The target, an Mth938-like domain-containing protein from Methylophaga: MKLSLEAVSEFNQIHSYDDNNVVIRPQHQDRLDAIETNFILTADTLIRDWAVSDIQQLSAAQVAELQRLDPEVILFATGSGLTVEHQKIAQLFIPHHIGVEFMDLGPACRTFNLLVTEQRKVLLAVCFQSV

The starting design, a 65-residue minibinder: MSEKVEKAIEILAGDITYAKERGFSQRAIDYVIKNFKNYAGFPENFTIEDEKEVIKRAEEIVANQ

Predicted complex (target, then binder):
Amino acid sequence: MKLSLEAVSEFNQIHSYDDNNVVIRPQHQDRLDAIETNFILTADTLIRDWAVSDIQQLSAAQVAELQRLDPEVILFATGSGLTVEHQKIAQLFIPHHIGVEFMDLGPACRTFNLLVTEQRKVLLAVCFQSV
Amino acid sequence: MSEKVEKAIEILAGDITYAKERGFSQRAIDYVIKNFKNYAGFPENFTIEDEKEVIKRAEEIVANQ
């Protein structure tokens, strides 16, 4: 008898990733969806075709979009390191008590899965062409 | 091949350490161990023997901290 009971999860999970796409297992489904465009992911929400081309230049409307998802932490999947522009973006979320982290795609995906497995309110924002 | 195995060992040991330091449950740690080969973007030729070695060595690193 084969055991396949772990193919379905209560929450969105990242299955795998490479430089150009992220493969997701959607909550409550036994399938894999490849996402090749910029996106936002939480435990229960996927927004494809996120219209942000440069995370360092988020508009007020884009910040509000992320706030409405009510995360306790946002992971921005960018390059490594923290720039002055990243610090300015993080400051936009301080009044709302939202933590912000900038990291490479791999660590961001792995951290997302850890946090959703613990039922933490994490938001992953991926811009494949952002620094 | 051994370069990919060494990279996987570092990633898995780091992820387990991160989870333990932050107080994540054993369920979360078991999930990381079960799925690490997917997360690291390993090629399809990652053998069962490589997988066992990665897990063994990563757990040894964590235990020696």
């Amino acid at each position: 008898m084969k055991l396949s009971l772990e193919a379905v999860s209560e929450f969105n999970q990242i299955h795998s990733y490479d430089d150009n796409n992220v493969v997701i297992r959607p909550q409550h489904q036994d399938r894999l969806d490849a996402i090749e465009t910029n996106f936002i992911l939480t435990a229960d929400t996927l927004i494809r075709d996120w219209a942000v081309s440069d995370i360092q230049q988020l508009s007020a409307a884009q910040v509000a979009e992320l706030q409405r998802l009510d995360p306790e932490v946002i992971l921005f999947a960018t390059g490594s390191g923290l720039t002055v522009e990243h610090q300015k973006i993080a400051q936009l979320f301080i009044p709302h008590h939202i933590g912000v982290e900038f990291m490479d795609l791999g660590p961001a995906c792995r951290t997302f899965n850890l946090l959703v497995t613990e039922q933490r309110k994490v938001l992953l924002a991926v811009c494949f062409q952002s620094v | 091949m051994s370069e990919k195995v060494e990279k996987a060992i570092e990633i898995l040991a780091g992820d387990i350490t991160y989870a333990k330091e932050r107080g994540f449950s054993q369920r979360a740690i078991d999930y990381v161990i079960k799925n690490f080969k997917n997360y690291a973007g390993f090629p399809e030729n990652f053998t069962i023997e490589d997988e066992k070695e990665v897990i063994k060595r990563a757990e040894e690193i964590v235990a020696n901290q």

The site centres on a target helix carrying R110, T111, N113, L114, L115, T117 and E118, so that two leucines lie between a positive and a negative charge. Nearby target strands contribute Q13 through Y17, E101 and M103. The binder faces this surface with its first two helices and the loop between them. Nothing here has been measured: all structures and effects on binding are computed.

Each mutant is made from, and compared with, the reference: the best design so far, initially the starting design.

## Mutant 1

Is F24M/Y31F predicted to bind the target more strongly?

Prediction: Yes, it appears to bind more strongly, and it becomes the reference. In the binder's loop, methionine keeps the phenylalanine's contacts with target L114 and E118 but loses L115. On helix 2, F31 stays against target N113 and lets go of Q13, while binder Y18 gains contact with target T111. These shifts do not clearly explain the gain or show which mutation supplies it.

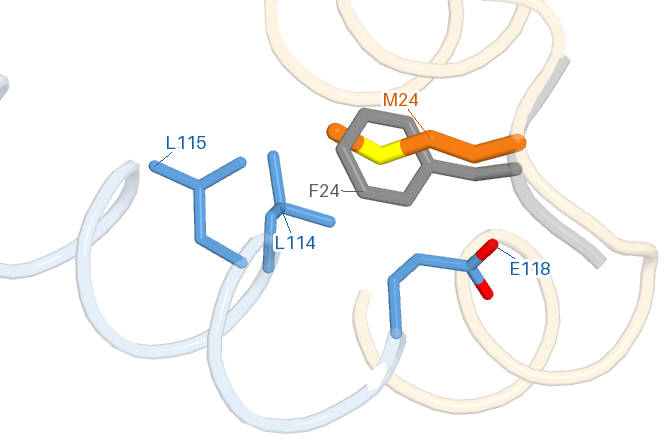
F24M beside target L114, L115 and E118, with the old side chain gray, the new one orange and target residues blue. Dashes in these pictures mark polar contacts in a single prediction; the text goes by what most predictions agree on, which may be fewer bonds.

## Mutant 2

Would the binder be expected to bind better or worse after M24K/N38Q?

Prediction: Much worse, apparently. In the reference, M24 rests on target L114 and E118, and N38 on target H15. The mutant cannot be placed reliably on the target. A charged lysine beside the leucine may be costly, but its effect cannot be separated from that of the longer amide at 38.

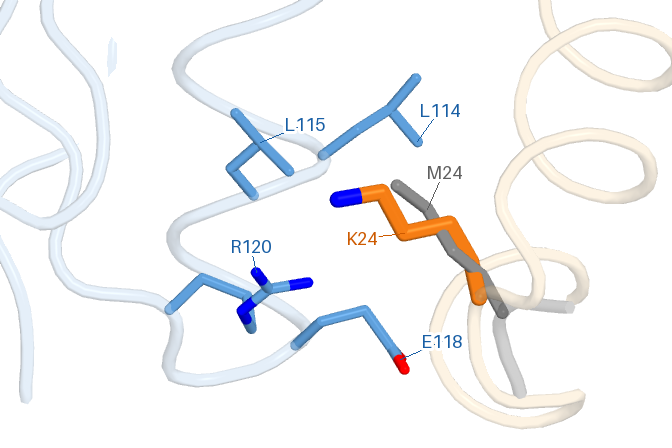
M24K overlaid on the reference pose, near target L114, L115 and E118.

## Mutant 3

Is Y39S a predicted improvement over the reference?

Prediction: No, it is a large step backward. Y39, on binder helix 2, lies against target Y17 and R110 and hydrogen-bonds to N113. With serine, no convincing complex emerges, probably because so short a side chain can neither fill the ring's space nor reach its hydrogen-bond partner.

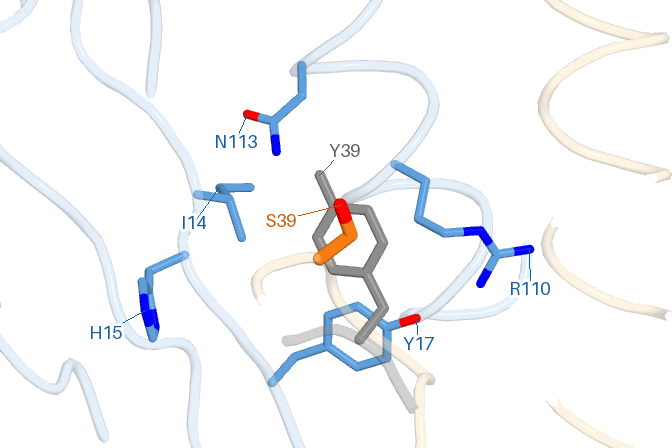
Y39S overlaid on the reference pose, near target Y17, R110 and N113.

## Mutant 4

What verdict would you give M24Y/Y39I/E59K?

Prediction: Unfavourable; computed binding falls sharply, and the binder's position becomes uncertain. The mutations replace the methionine on target L114 and the ring on target Y17 and R110, while binder E59, on helix 3, has no lasting target contact to lose. Branched isoleucine may be a poor substitute for a flat ring, though any of the three could contribute.

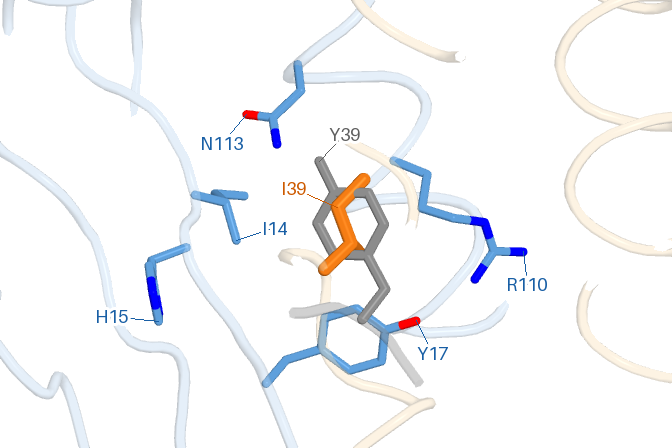
Y39I beside target Y17, R110 and N113.

## Mutant 5

Is S25D an upgrade?

Prediction: No, a major downgrade. S25, in the binder's loop, hydrogen-bonds to target E118 through both backbone and side chain. Aspartate replaces the hydroxyl donor with a negative charge next to that glutamate, which plausibly explains why no dependable binding mode is found.

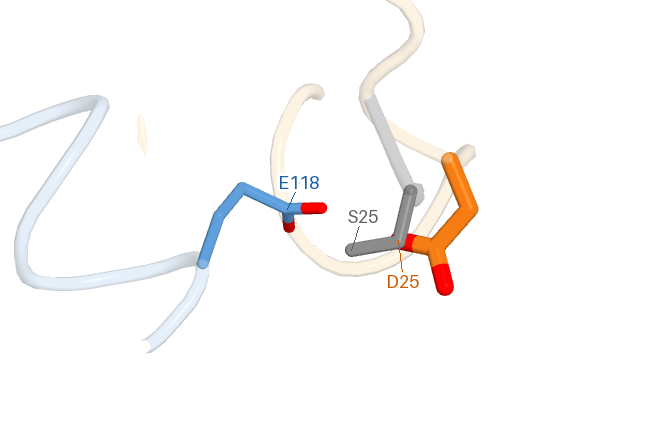
S25D overlaid on the reference pose, near target E118.

## Mutant 6

Where does A19F land relative to the reference?

Prediction: Far below it. A19, on binder helix 1, only grazes target L114. A larger hydrophobic group could in principle extend that contact, yet the mutant has no well-defined place on the target. There is probably too little room for a ring.

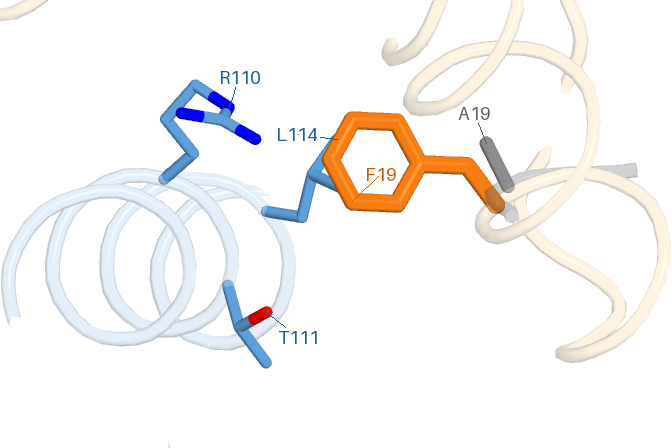
A19F overlaid on the reference pose, near target R110, T111 and L114.

## Mutant 7

Is M24K/S25H/N38Q predicted to bind more strongly?

Prediction: No, it appears to bind far more weakly, with no trustworthy pose. Bulky histidine may disturb the hydrogen bonds that binder S25 makes to target E118. However, M24K/N38Q already fares badly without it, so this says little about histidine itself.

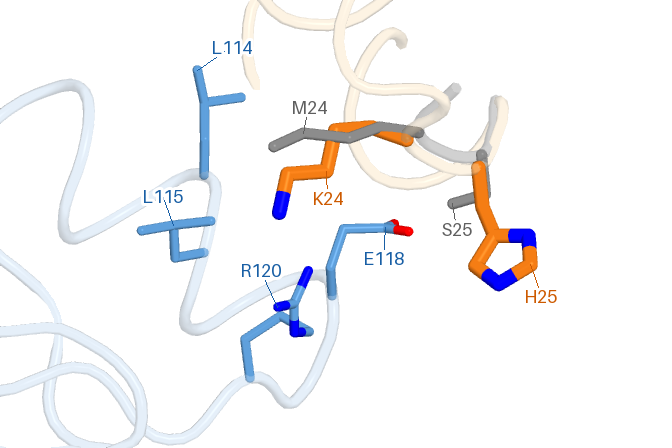
M24K and S25H overlaid on the reference pose, near target L114, L115 and E118.

## Mutant 8

Would modelled binding be better or worse after Y18E/N35F/Y39F?

Prediction: Far worse. Y18E swaps a helix 1 ring that touches target T111 and L114 for a charge. Y39F removes the hydroxyl that can bond to target N113, and N35F adds bulk at a helix 2 position with no persistent target contact. The resulting complex is too uncertain to show which matters most.

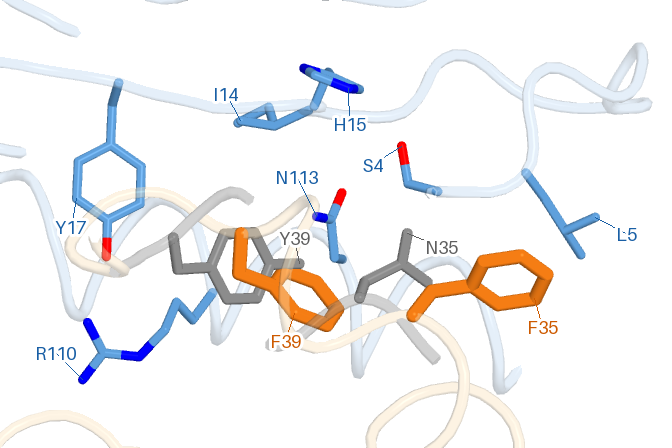
Y39F and N35F overlaid on the reference pose, near target H15, Y17, R110 and N113.

## Mutant 9

Is F31Y expected to improve on the reference?

Prediction: No, it is a step backward. Tyrosine keeps the contact with target N113 and adds T117. Elsewhere, gains such as a hydrogen bond from binder Y18 to target E101 come with losses, including binder Y39's bond to target N113 and binder N38's contact with target H15. The added hydroxyl may unsettle how helix 2 sits. The result suggests that Y31F helps in mutant 1.

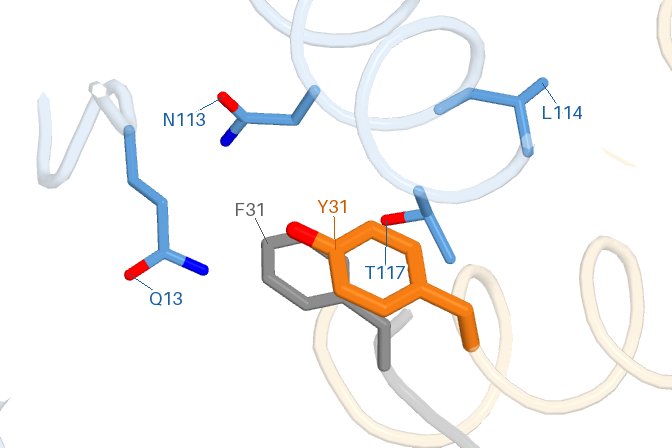
F31Y beside target Q13, N113 and T117.

## Mutant 10

What is your verdict on A19P/K34E/N38E?

Prediction: Unfavourable; modelled binding drops steeply. The binder shifts: P19 presses on target L114, while position 38 leaves target H15 and merely brushes the target's N-terminal residues. Position 34 makes no stable contact either way. Despite new contacts elsewhere, binder I11 loses target R110, and binder S25 loses a hydrogen bond to target E118. Proline may distort helix 1, but it is not tested alone.

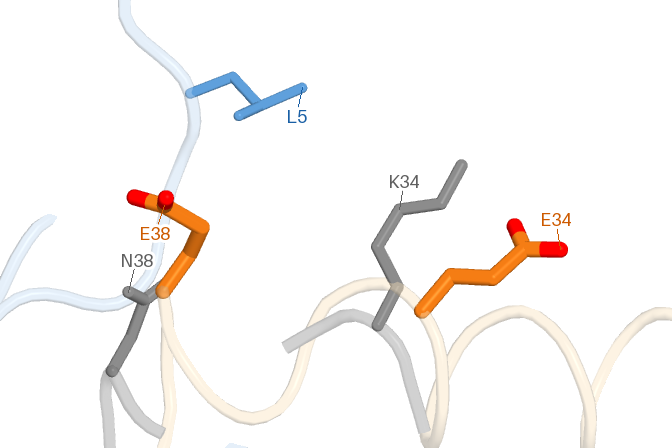
N38E and K34E near target L5, with the reference binder overlaid on the mutant's pose.

## Mutant 11

Does S25D/K37I count as an upgrade?

Prediction: No, a severe downgrade, with no credible docking arrangement. Binder K37, on helix 2, has no regular partner on the target, and isoleucine there does not rescue S25D. As in mutant 5, an acid facing target E118 is the likely problem.

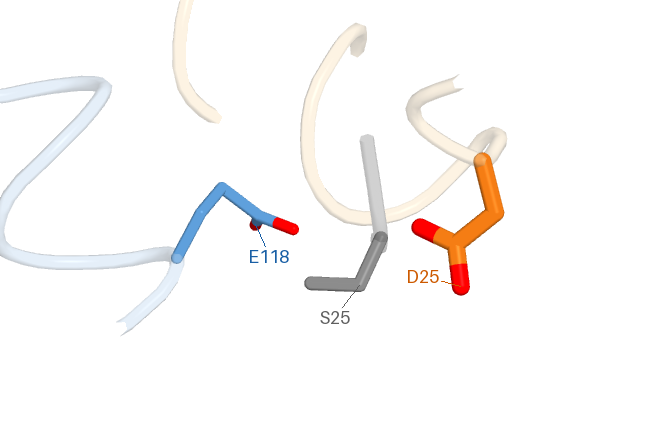
S25D beside target E118.

## Mutant 12

Where does D15E/F31Y rank against the reference?

Prediction: Far below it, and its placement is unresolved. D15, on binder helix 1, forms a salt bridge with target R110. Glutamate keeps the charge but is one carbon longer. Since F31Y alone costs less, the extra length probably adds to the damage.

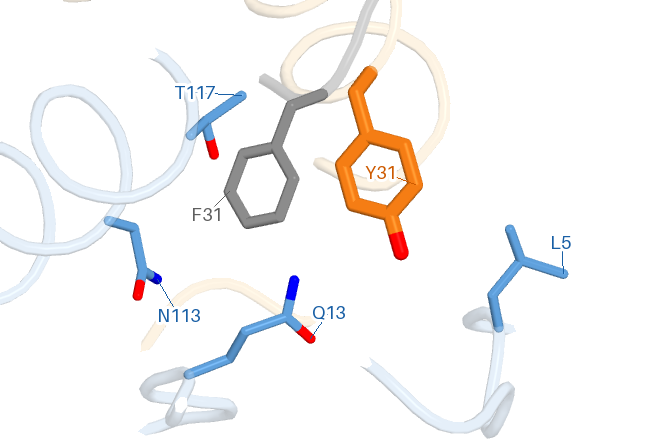
F31Y overlaid on the reference pose, near target Q13, N113 and T117.

## Mutant 13

Is V32A predicted to bind more strongly?

Prediction: Yes, it appears to bind much more strongly, and it becomes the reference. Valine on binder helix 2 sits against target L114, whereas alanine hardly reaches it. Binder D15 now contacts that leucine, and binder Y18 leaves it and hydrogen-bonds to target E101. Trimming the side chain may relieve crowding and let both helices settle around the leucine.

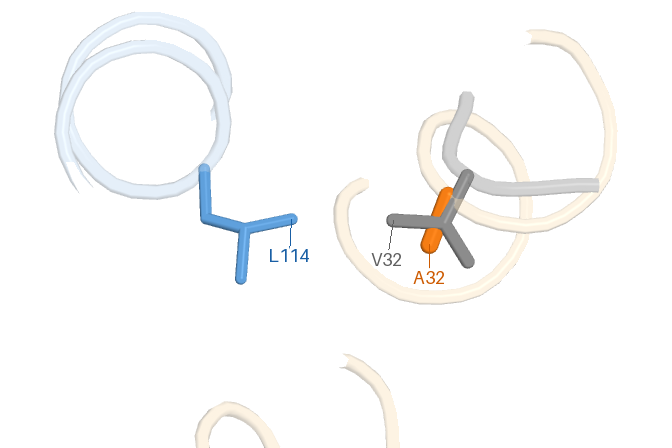
V32A beside target L114.

## Mutant 14

Should we expect better or worse binding after D15L/S25T?

Prediction: Much worse, with no reliable complex. Leucine cannot reproduce binder D15's salt bridge to target R110. Threonine keeps a hydroxyl at 25, but its extra methyl could hinder the loop's bonds to target E118. Either change, or both, could be responsible.

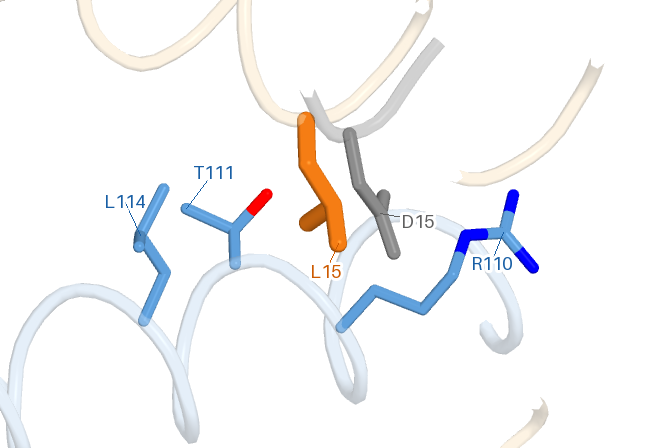
D15L beside target R110, T111 and L114.

## Mutant 15

Is R27K/F31V a predicted improvement?

Prediction: No, it is on par, so the reference stays. On helix 2, lysine loses the arginine's hydrogen bond to the backbone of target T117, and V31 contacts T117 instead of target Q13 and N113. Binder N38 gains a hydrogen bond to target H15, while binder Y18 and R22 lose their links to target E101. Both positions seem to tolerate some change, at least together.

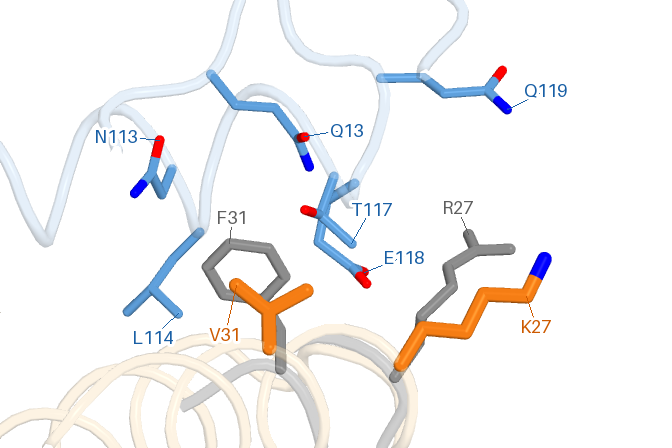
F31V and R27K beside target Q13, N113, T117 and E118.

## Mutant 16

What verdict does M24F earn?

Prediction: Neutral; computed binding is about flat, and the reference keeps methionine. Both side chains cover target L114, L115 and E118, suggesting that either hydrophobic shape suits this patch. Binder Y18 and R22 lose their polar contacts with target E101 at no evident net cost.

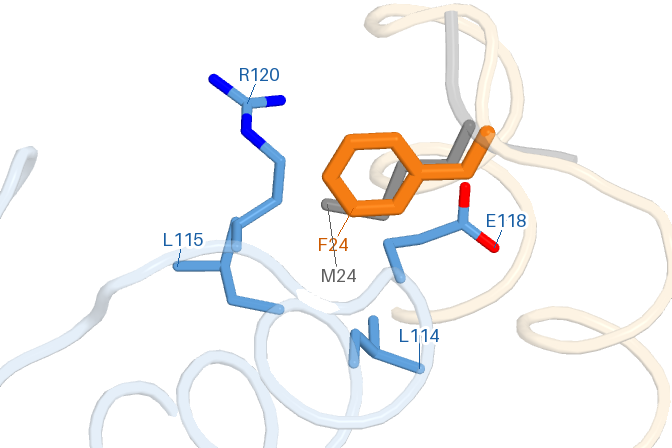
M24F beside target L114, L115 and E118.

## Mutant 17

Is E6K/Y18N/M24F an upgrade?

Prediction: Yes, an upgrade, and all three mutations pass into the reference. Binder Y18 bonds to target E101 and leans on T111; the smaller asparagine instead hydrogen-bonds to T111 and contacts target L114. F24 retains the methionine's partners, and binder position 6 makes no consistent target contact. With M24F neutral alone, Y18N is a plausible source of the gain, but an effect of E6K or of the combination remains possible.

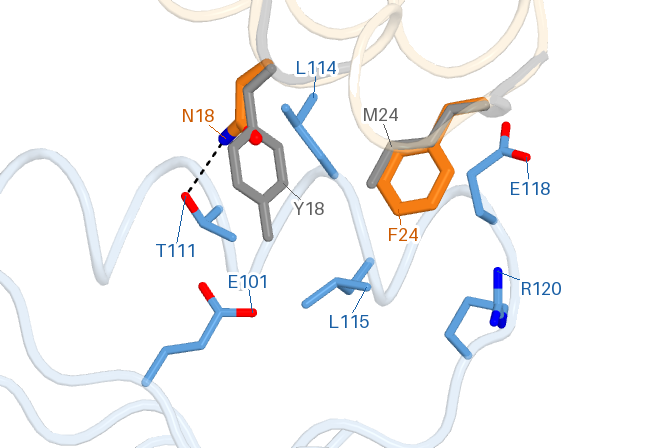
M24F and Y18N beside target E101, T111, L114 and E118.

## Mutant 18

Where does F31Y/Y39F land relative to the reference?

Prediction: Below it. In effect, a hydroxyl moves between two rings on binder helix 2. Y31 gains a hydrogen bond to target N113, while F39 lacks that bond but stays against target Y17 and R110 and adds S16. F31Y is also unfavourable in mutant 9, so the cost of Y39F itself is unclear.

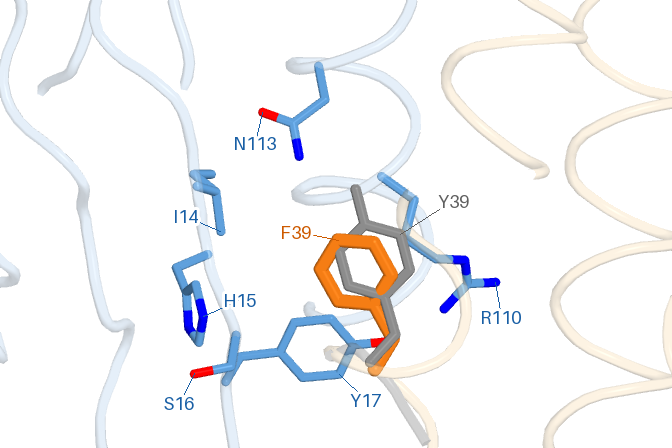
Y39F beside target S16, Y17, R110 and N113.

## Mutant 19

Is F24Q predicted to strengthen binding?

Prediction: No, it appears to weaken it greatly. The binder adopts a different pose, in which Q24 contacts target F102 and M103 and hydrogen-bonds to D104, away from the phenylalanine's partners L114, L115 and E118. A polar amide probably cannot hold the loop on the leucine patch.

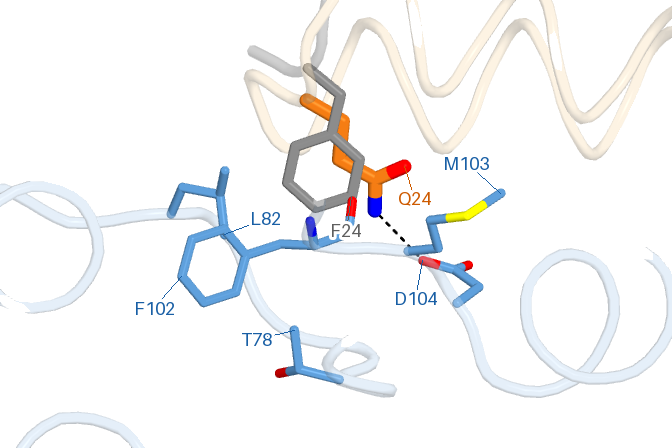
F24Q near target F102, M103 and D104, with the reference binder overlaid on the mutant's pose.

## What the predictions favour

The best design overall is mutant 17: MSEKVKKAIEILAGDITNAKERGFSQRAIDFAIKNFKNYAGFPENFTIEDEKEVIKRAEEIVANQ

It differs from the start by E6K/Y18N/Y31F/V32A, with position 24 back at phenylalanine. It is predicted to bind far better than the starting design, and its interface is modelled with confidence.

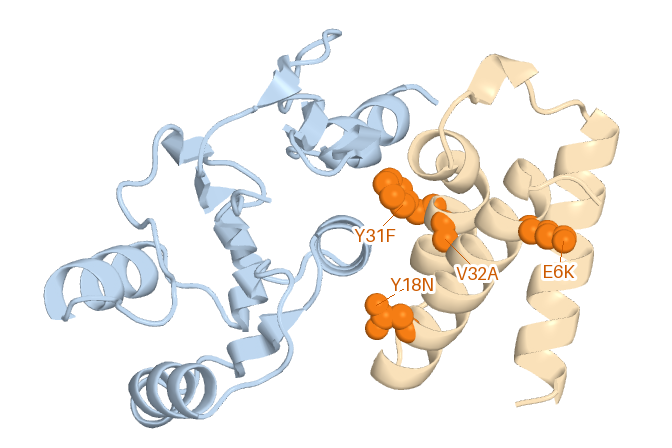
The final complex, with the target pale blue, the binder pale orange and side chains that differ from the start as orange spheres.

The predictions favour a polar anchor at each end of the target helix: binder D15 pairs with target R110, with binder I11 alongside, and binder S25 hydrogen-bonds to target E118. Between them, target L114 and L115 suit a large hydrophobic residue at binder position 24, either phenylalanine or methionine, while alanines at 19 and 32 appear to leave room for L114.

On binder helix 2, they favour tyrosine at 39, against target Y17, R110 and N113, and phenylalanine over tyrosine at 31. Binder N18 bonding to target T111 and binder R22 pairing with target E101 round out the best interface, though neither is tested alone.

The clearest changes to avoid in the binder are an acid at 25, a polar residue at 24, extra bulk at 19 or 32, and loss of the ring at 39.